User: The target is the mRNA interferase MazF from Myroides.

Target sequence: MEYKQRDLVLVKFPFTDLTGFKVRPALIISNSSVNKSNDYLIMMITTQHIGDSFGIEFDNDYLTTPLKPPITKAYIYTKKLALLDKTIIHKKISALKNLSKFQNIIEQHISSITLEED

Starting nanobody, numbered sequentially along the chain: EVQLVESGGGVVQPGGSLRLSCAASGFTLSDYDMSWVRQAPGKGPEWVSSIEGELGYTLYADSVKGRFTISRDNSKNTLYLQMNSLRPEDTALYYCARDSSKGFYAAFEVSSQGTLVTVSS

Predicted structure:
């Protein structure tokens, strides 16, 4: 496994009408039971304000390696996720070191897929 | 109104340099992923470089890596492409584009008209 749970990575997205890519930051949330097959479940990262309850705020204090330029406010968008092959990941840029923060991220996502009451 | 206006093209000899500018109006440049695209005569569009809006990370086509640099100046709301060590195969119409998607794909919603770069002796 090249990447691990809680890694912050840049993810490649192909253009729909040409052969290039853009990159976006993301958090790997899947554990080794998924990652060992080189598939990674990710959540998107944004610095834009999120108007719903699915943004979990973080800053450089939660990271193993501070980002440059420093972030003062960023969000894990817990409902914006995808399962991606390793080849879609461009590189690791840091990792989320705070386990309590990570647990909150996972719990917020799970709350959105619990069985709805009638 | 959202607009992108580019400038800085011209004729240059092989090994020369040019800096392209792309001024944005109607939106904040750093809120969006931005790209430079080129189209050589008689060919389809070719992606050159991108800068993502969230953290400012950049990506380059293999053909320009190490020679071209994408950057932005947020105070002027302007995107740049510094092109060094230019080659005849860099001759193309260059334009900048704003990506419409924050999702899991990339698509341009707004692009500039283009500025011609000609590299010849």
């Amino acid at each position: 496994m090249e990447y691990k749970q809680r890694d912050l990575v840049l993810v490649k997205f192909p253009f729909t009408d040409l052969t290039g890519f853009k990159v976006r930051p993301a958090l790997i949330i899947s554990n080794s039971s998924v990652n060992k097959s080189n598939d990674y479940l990710i959540m998107m990262i944004t610095t834009q304000h999120i108007g719903d309850s699915f943004g979990i705020e973080f800053d450089n204090d939660y990271l193993t390696t501070p980002l440059k330029p420093p972030i003062t406010k960023a969000y894990i968008y817990t409902k914006k996720l995808a399962l991606l092959d390793k080849t879609i990941i461009h590189k690791k840029i840091s990792a989320l070191k705070n386990l309590s923060k990570f647990q909150n991220i996972i719990e917020q996502h799970i709350s959105s897929i619990t069985l709805e009451e009638d | 109104e959202v607009q992108l206006v580019e400038s800085g093209g011209g004729v240059v000899q092989p090994g020369g340099s040019l800096r392209l500018s792309c001024a944005a109006s109607g939106f904040t440049l750093s809120d969006y992923d931005m790209s430079w695209v080129r189209q050589a005569p008689g060919k389809g569009p070719e992606w050159v470089s991108s800068i993502e809006g969230e953290l400012g990370y950049t990506l380059y086509a293999d053909s320009v890596k190490g020679r071209f640099t994408i950057s932005r100046d947020n105070s002027k709301n302007t995107l740049y492409l510094q092109m060094n060590s230019l080659r005849p195969e860099d001759t193309a119409l260059y334009y900048c584009a704003r990506d419409s998607s924050k999702g899991f794909y990339a698509a341009f919603e707004v692009s500039s008209q283009g500025t011609l770069v000609t590299v010849s002796s």

Advisor: Every structure and binding effect described here is a computational prediction, not a measurement.

User: What does Gly103Tyr do to the nanobody?

Advisor: It is predicted to be neutral. Gly103 only grazes the target's Phe13 and Met44, whereas tyrosine lays its ring against Met44, Tyr77 and Lys80. Meanwhile, the binder's Glu54 loses its packing on target Arg24 and a hydrogen bond to Thr47, which may offset the added contact. The starting design stays.

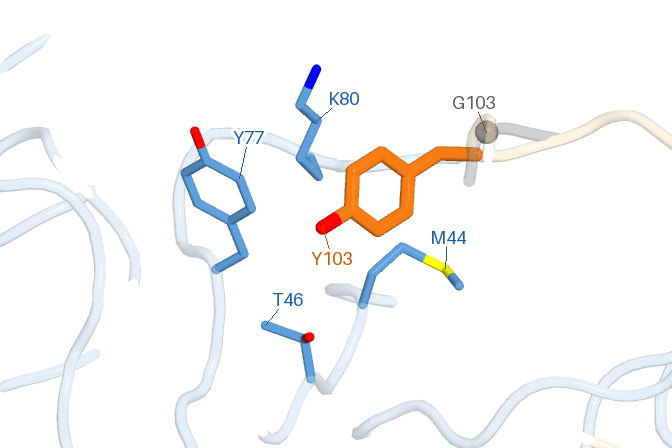
Gly103Tyr is shown with the old residue in gray, the new one in orange, and target Met44, Thr46, Tyr77 and Lys80 in blue. These views use one predicted model apiece and draw its polar contacts as dashes; a bond that most other predictions lack is treated as absent in the text.

User: What about Ala107Ser/Phe108Asn?

Advisor: The pair is expected to make little difference. Ser107, like the alanine, just brushes target Phe15 and Thr16. Phe108 rests on the target's Phe15 and Leu18, while the smaller, polar asparagine hardly reaches Phe15. An aromatic ring at 108 therefore looks dispensable, at least alongside Ser107.

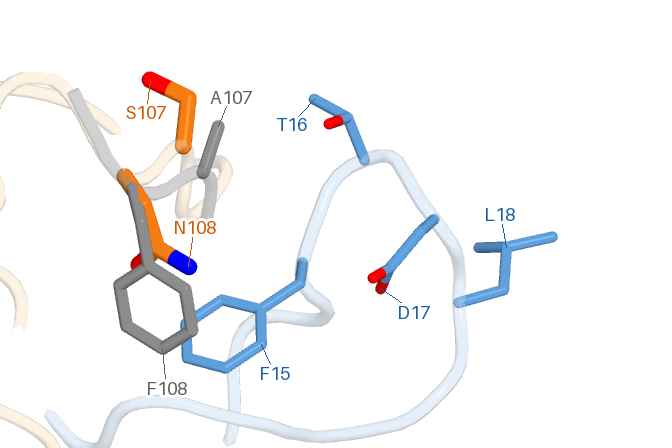
Ala107Ser/Phe108Asn appears beside target Phe15, Thr16, Asp17 and Leu18.

User: How does Gly53Ser fare?

Advisor: Predicted binding is about the same. Glycine has no lasting contact with the target, and serine adds a hydrogen bond to target Arg24. Elsewhere the binder's Phe104 loses touch with target Leu81, so the changes may cancel.

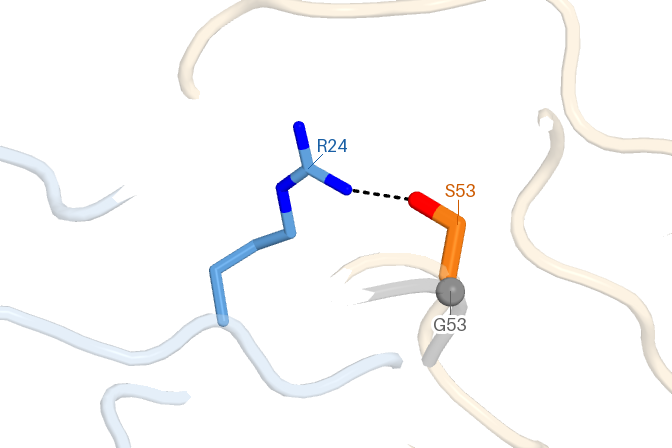
Gly53Ser is drawn with target Arg24.

User: And removing a side chain with Lys102Gly?

Advisor: That is predicted to be neutral too. The lysine only skims target Arg24, Met44, Gln48 and Lys80, so there is probably little to lose. Glycine makes a backbone hydrogen bond to target Lys80, and nearby packing is reshuffled without a net benefit.

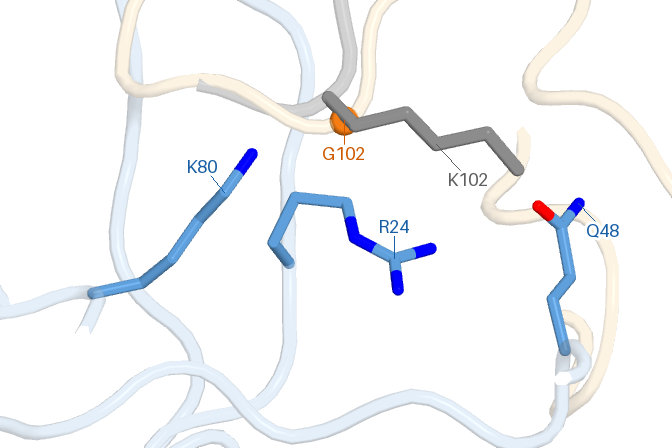
Lys102Gly is shown near target Arg24, Gln48 and Lys80.

User: What happens with Phe104Asn?

Advisor: This swap is predicted to impair binding. Phe104 sits in a largely hydrophobic patch formed by the target's Phe13, Met44, Lys80, Leu81 and Ala82. The asparagine design cannot be placed reliably, so its contacts are unknown, but a small amide is plausibly a poor substitute for a ring covering nonpolar surface.

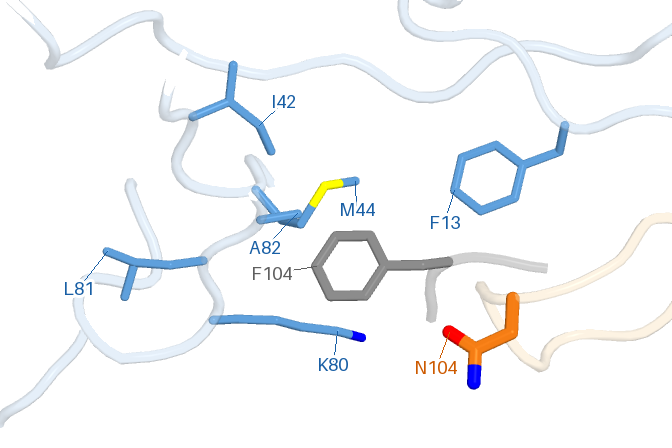
Phe104Asn appears among target Phe13, Ile42, Met44, Lys80, Leu81 and Ala82.

User: What does Gly103Met do next door?

Advisor: It is expected to neither help nor hurt. Methionine lies against target Met44 and Lys80, where glycine offers almost no contact. As with tyrosine, there is room for a large side chain, but filling that room brings no evident advantage.

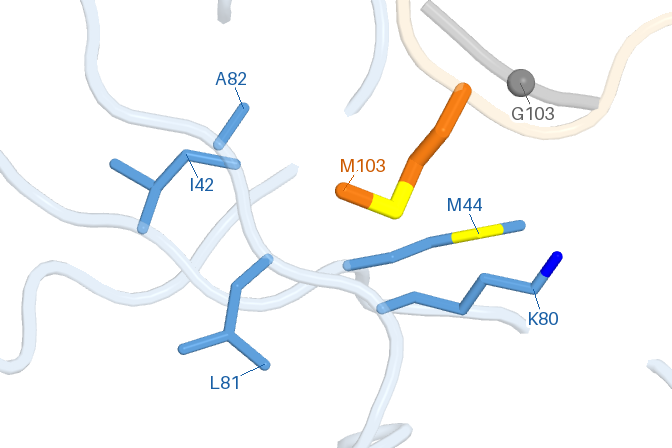
Gly103Met is drawn with target Ile42, Met44, Lys80, Leu81 and Ala82.

User: How about Ala106Arg?

Advisor: The result is a large predicted loss. Ala106 nestles against target Phe15 and Lys22, and its backbone hydrogen bonds to the backbone of Pro14 and Thr16. No trustworthy pose emerges with arginine. A long, positive side chain would probably crowd this spot and might also repel target Lys22.

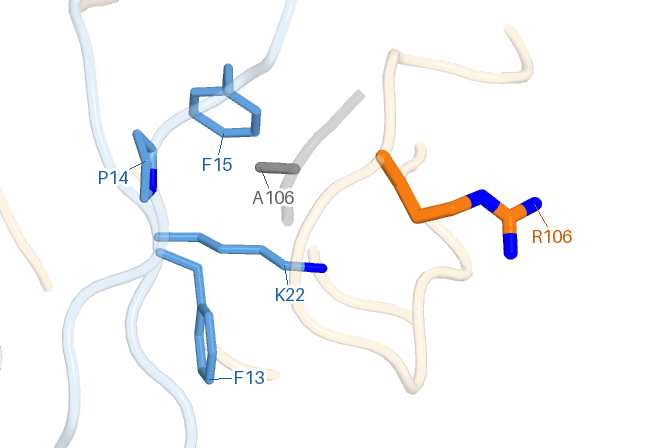
Ala106Arg is shown with target Phe13, Pro14, Phe15 and Lys22.

User: And Ala107Leu, one residue along?

Advisor: No real change is predicted. Alanine lightly touches target Phe15 and Thr16, and leucine merely extends that glancing contact to Asp17. Position 107 seems to lie at the rim, where size matters little. The starting nanobody is still the best design so far.

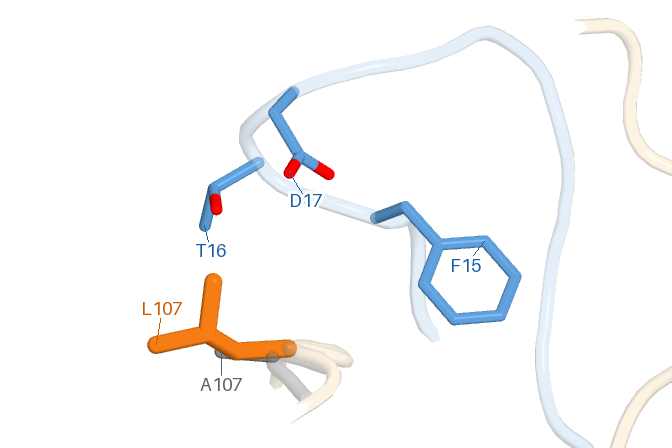
Ala107Leu appears next to target Phe15, Thr16 and Asp17.

User: What comes of Gly103Met/Phe104Val?

Advisor: Together they are predicted to diminish binding. The pose is too uncertain to assign contacts to either new residue. Since Gly103Met alone is neutral, suspicion falls on Phe104Val. Valine is hydrophobic, but likely too short to span the target patch from Phe13 to Ala82 as the ring does.

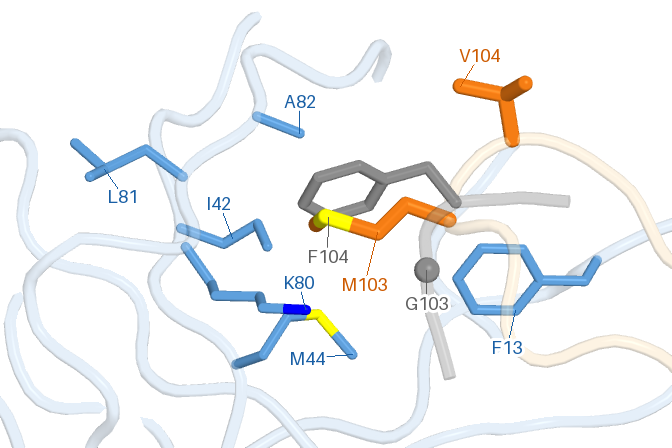
Gly103Met/Phe104Val is drawn with target Phe13, Ile42, Met44, Lys80, Leu81 and Ala82.

User: What is the effect of Leu55Gln?

Advisor: It is predicted to be neutral, although the pose shifts. Leucine rests on target Pro25 and Leu67, whereas glutamine hydrogen bonds to Thr72. In the new pose, the binder's Asp33 trades its salt bridge with target Lys22 for a hydrogen bond to Gln48. The swap is not kept.

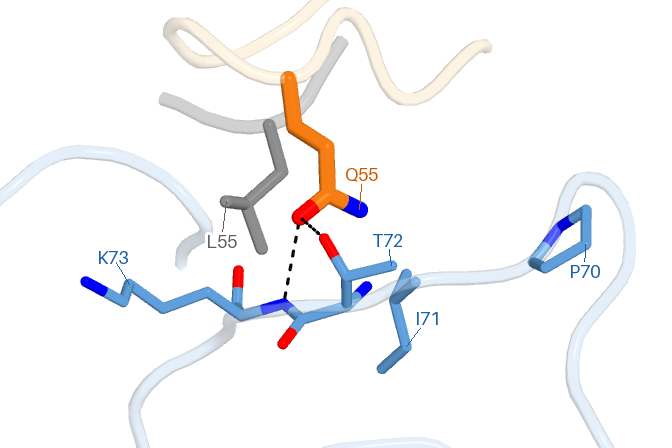
Leu55Gln is shown near target Pro70, Ile71, Thr72 and Lys73, with the old binder laid onto the new pose.

User: What about Glu54Asp?

Advisor: This swap is predicted to improve binding, giving a new best design so far. Both acids form a salt bridge with target Arg24 and hydrogen bond to Thr46 and Thr47, including the Thr47 backbone. Aspartate, a methylene shorter, gives up packing on Arg24 and Pro25 and sits against both threonines. The binder's Asp31 also meets target Gln48, and its Tyr105 backbone bonds to target Lys22. The shorter acid may hold the same polar network with less flexibility while letting neighboring loops settle closer.

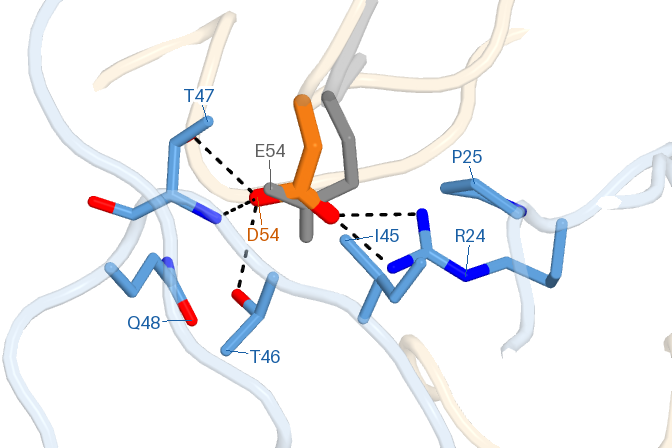
Glu54Asp appears with target Arg24, Pro25, Ile45, Thr46, Thr47 and Gln48.

User: With Asp54 in place, what does Lys102Gln do?

Advisor: Binding is expected to stay much the same. Lys102 now leans on target Arg24 and Gln48, bringing its positive charge close to the arginine's. Glutamine removes that pairing but only brushes target Met44, Gln48 and Lys80. Relief from repulsion may be balanced by lost packing, and Lys102 stays.

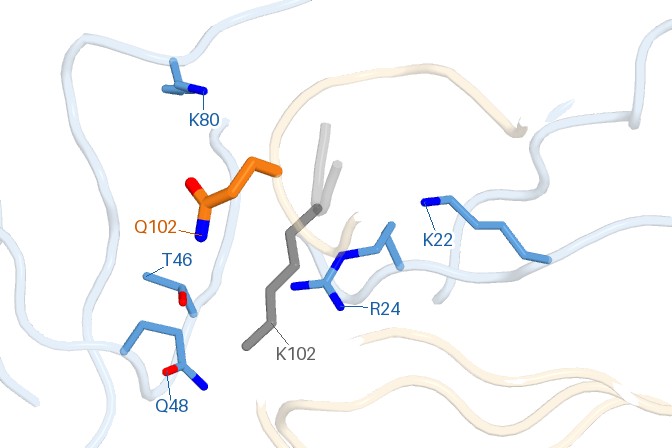
Lys102Gln is drawn with target Lys22, Arg24, Thr46, Gln48 and Lys80.

User: How does Leu55Phe turn out?

Advisor: It is a predicted gain and joins Asp54 in the best design so far. Phenylalanine keeps leucine's contacts with target Pro25 and Leu67 and also reaches Ile45, Thr47 and Ile71. The broad ring seems to fill this mostly nonpolar hollow more completely. In addition, the binder's Leu59 picks up target Lys12, and its Lys102 charge no longer sits close to target Arg24.

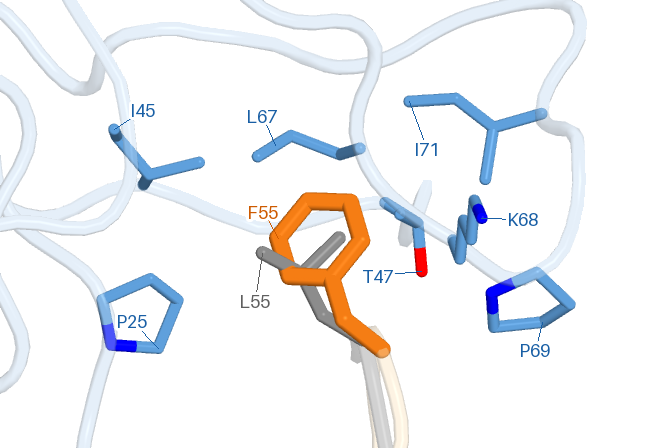
Leu55Phe is shown among target Pro25, Ile45, Thr47, Leu67, Lys68, Pro69 and Ile71.

User: And Leu59Asp?

Advisor: That is expected to hurt. Leucine lies across target Lys12, Phe21 and His90, while aspartate scarcely reaches Val23 and forms no salt bridge with Lys12. The binder's Ser50 also loses its hydrogen bond to the target's Phe21 backbone. This surface apparently prefers nonpolar bulk despite the nearby lysine, so Leu59 stays.

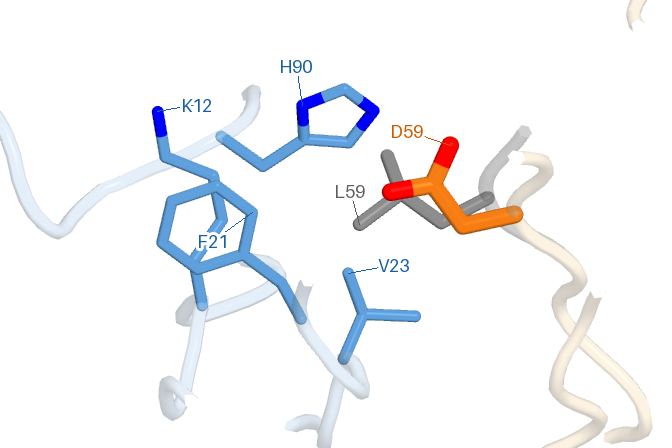
Leu59Asp appears beside target Lys12, Phe21, Val23 and His90.

User: What does Tyr105Val/Phe108Leu give?

Advisor: The pair is predicted to boost binding, and both swaps are carried forward. Val105 keeps tyrosine's backbone hydrogen bond to target Lys22, while Leu108 holds on to target Phe15 but lets go of Leu18. The gains appear elsewhere: the backbones of binder Lys102 and Gly103 bond to target Arg24 and Lys22, respectively, and binder Asp31 bonds to target Gln48 through its side chain instead of its backbone. Smaller residues may let the loop seat better, though neither swap can be credited alone.

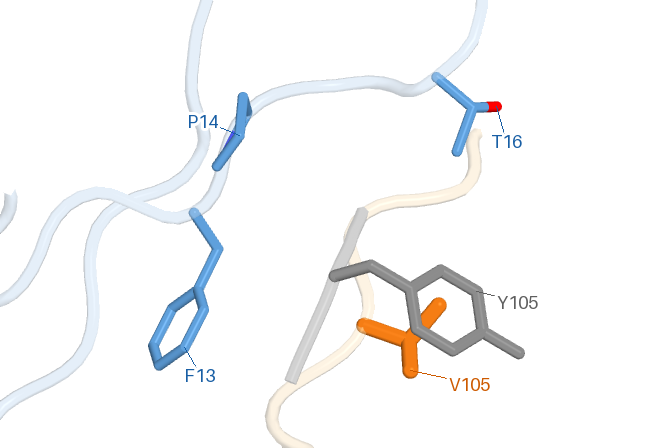
Tyr105Val is drawn with target Phe13, Pro14 and Thr16.

User: What happens with Asp54Glu in this design?

Advisor: It is predicted to impair binding severely. Glutamate retains the salt bridge to target Arg24 and the contacts with Thr46, but loses aspartate's whole grip on Thr47. The hydrogen bonds from binder Asp31 to target Gln48 and from binder Lys102 to target Arg24 also disappear. The effect exceeds that of the earlier opposite swap, suggesting that the interface now depends more on the shorter acid.

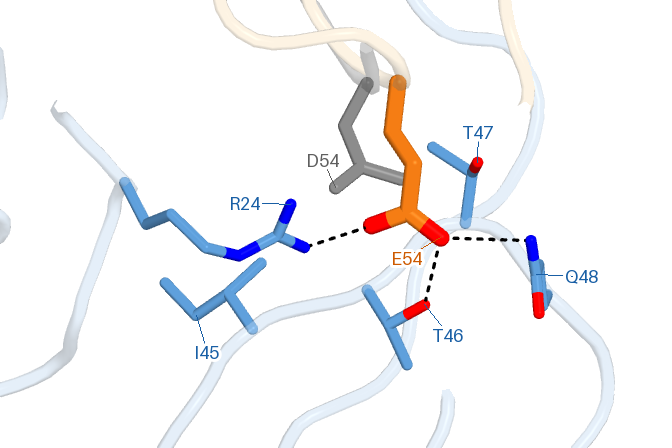
Asp54Glu is shown with target Arg24, Ile45, Thr46, Thr47 and Gln48.

User: And the combination Asp54Glu/Lys102Asp?

Advisor: Against the best design so far, it is predicted to be strongly deleterious. Asp102 exchanges lysine's contacts with target Arg24 and Gln48 for a salt bridge to Lys80 and a backbone bond to Lys22. Glu54 reaches target Gln48 and keeps the bond to the Thr47 backbone, but loses the Thr47 side-chain bond and packing. The new charge pair apparently cannot make up for the longer acid.

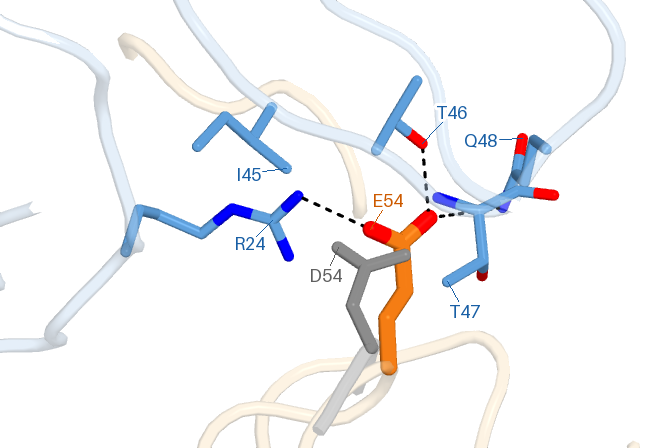
The Asp54Glu swap of this pair appears with target Arg24, Ile45, Thr46, Thr47 and Gln48.

User: What about Ala106Tyr?

Advisor: It is expected to hurt considerably. Alanine now fits against target Phe13, Phe15 and Lys22. Tyrosine keeps Phe13 and Lys22 and gains a backbone bond to Thr16, but loses Phe15. The binder's Ser101 and Lys102 also lose their backbone bonds to target Lys22 and Arg24. Taken with the arginine result, this suggests that bulk at 106 pushes the loop out of place.

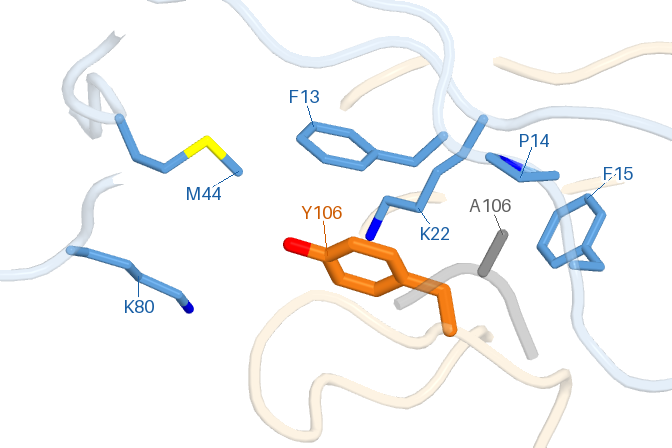
Ala106Tyr is drawn with target Phe13, Pro14, Phe15, Lys22, Met44 and Lys80.

User: Which design is best overall?

Advisor: It is Glu54Asp/Leu55Phe/Tyr105Val/Phe108Leu, a large predicted gain over the start, with a confidently modelled interface.

Its sequence is: EVQLVESGGGVVQPGGSLRLSCAASGFTLSDYDMSWVRQAPGKGPEWVSSIEGDFGYTLYADSVKGRFTISRDNSKNTLYLQMNSLRPEDTALYYCARDSSKGFVAALEVSSQGTLVTVSS

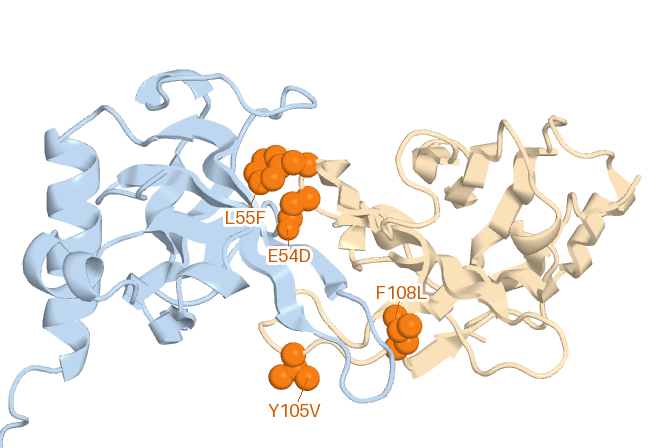
The whole final complex is shown with the target in pale blue, the binder in pale orange, and the side chains that differ from the start as orange spheres.

User: So what does this target want from a binder?

Advisor: The predictions favor a polar center built around the target's Lys22 and Arg24. The binder's Asp33 forms salt bridges with both, Asp99 with the lysine, and Glu52 and Asp54 with the arginine, while the backbone at 101, 102, 103 and 105 adds hydrogen bonds. Length matters at 54, where aspartate suits target Thr46 and Thr47.

Around that center, they favor hydrophobic binder residues: phenylalanine at 55 and 104, leucine at 59, and a small alanine at 106, with Val105 and Leu108 favored as a pair. The binder's Trp47 also covers target Phe15, Leu18, Gly20 and Phe21, although no swap tests it.

The swaps tried individually at 53, 102, 103 and 107 offer no predicted benefit, even when they add contacts. The choices to avoid, on these predictions, are glutamate at 54, aspartate at 59, a small replacement for the ring at 104, and a bulky side chain at 106.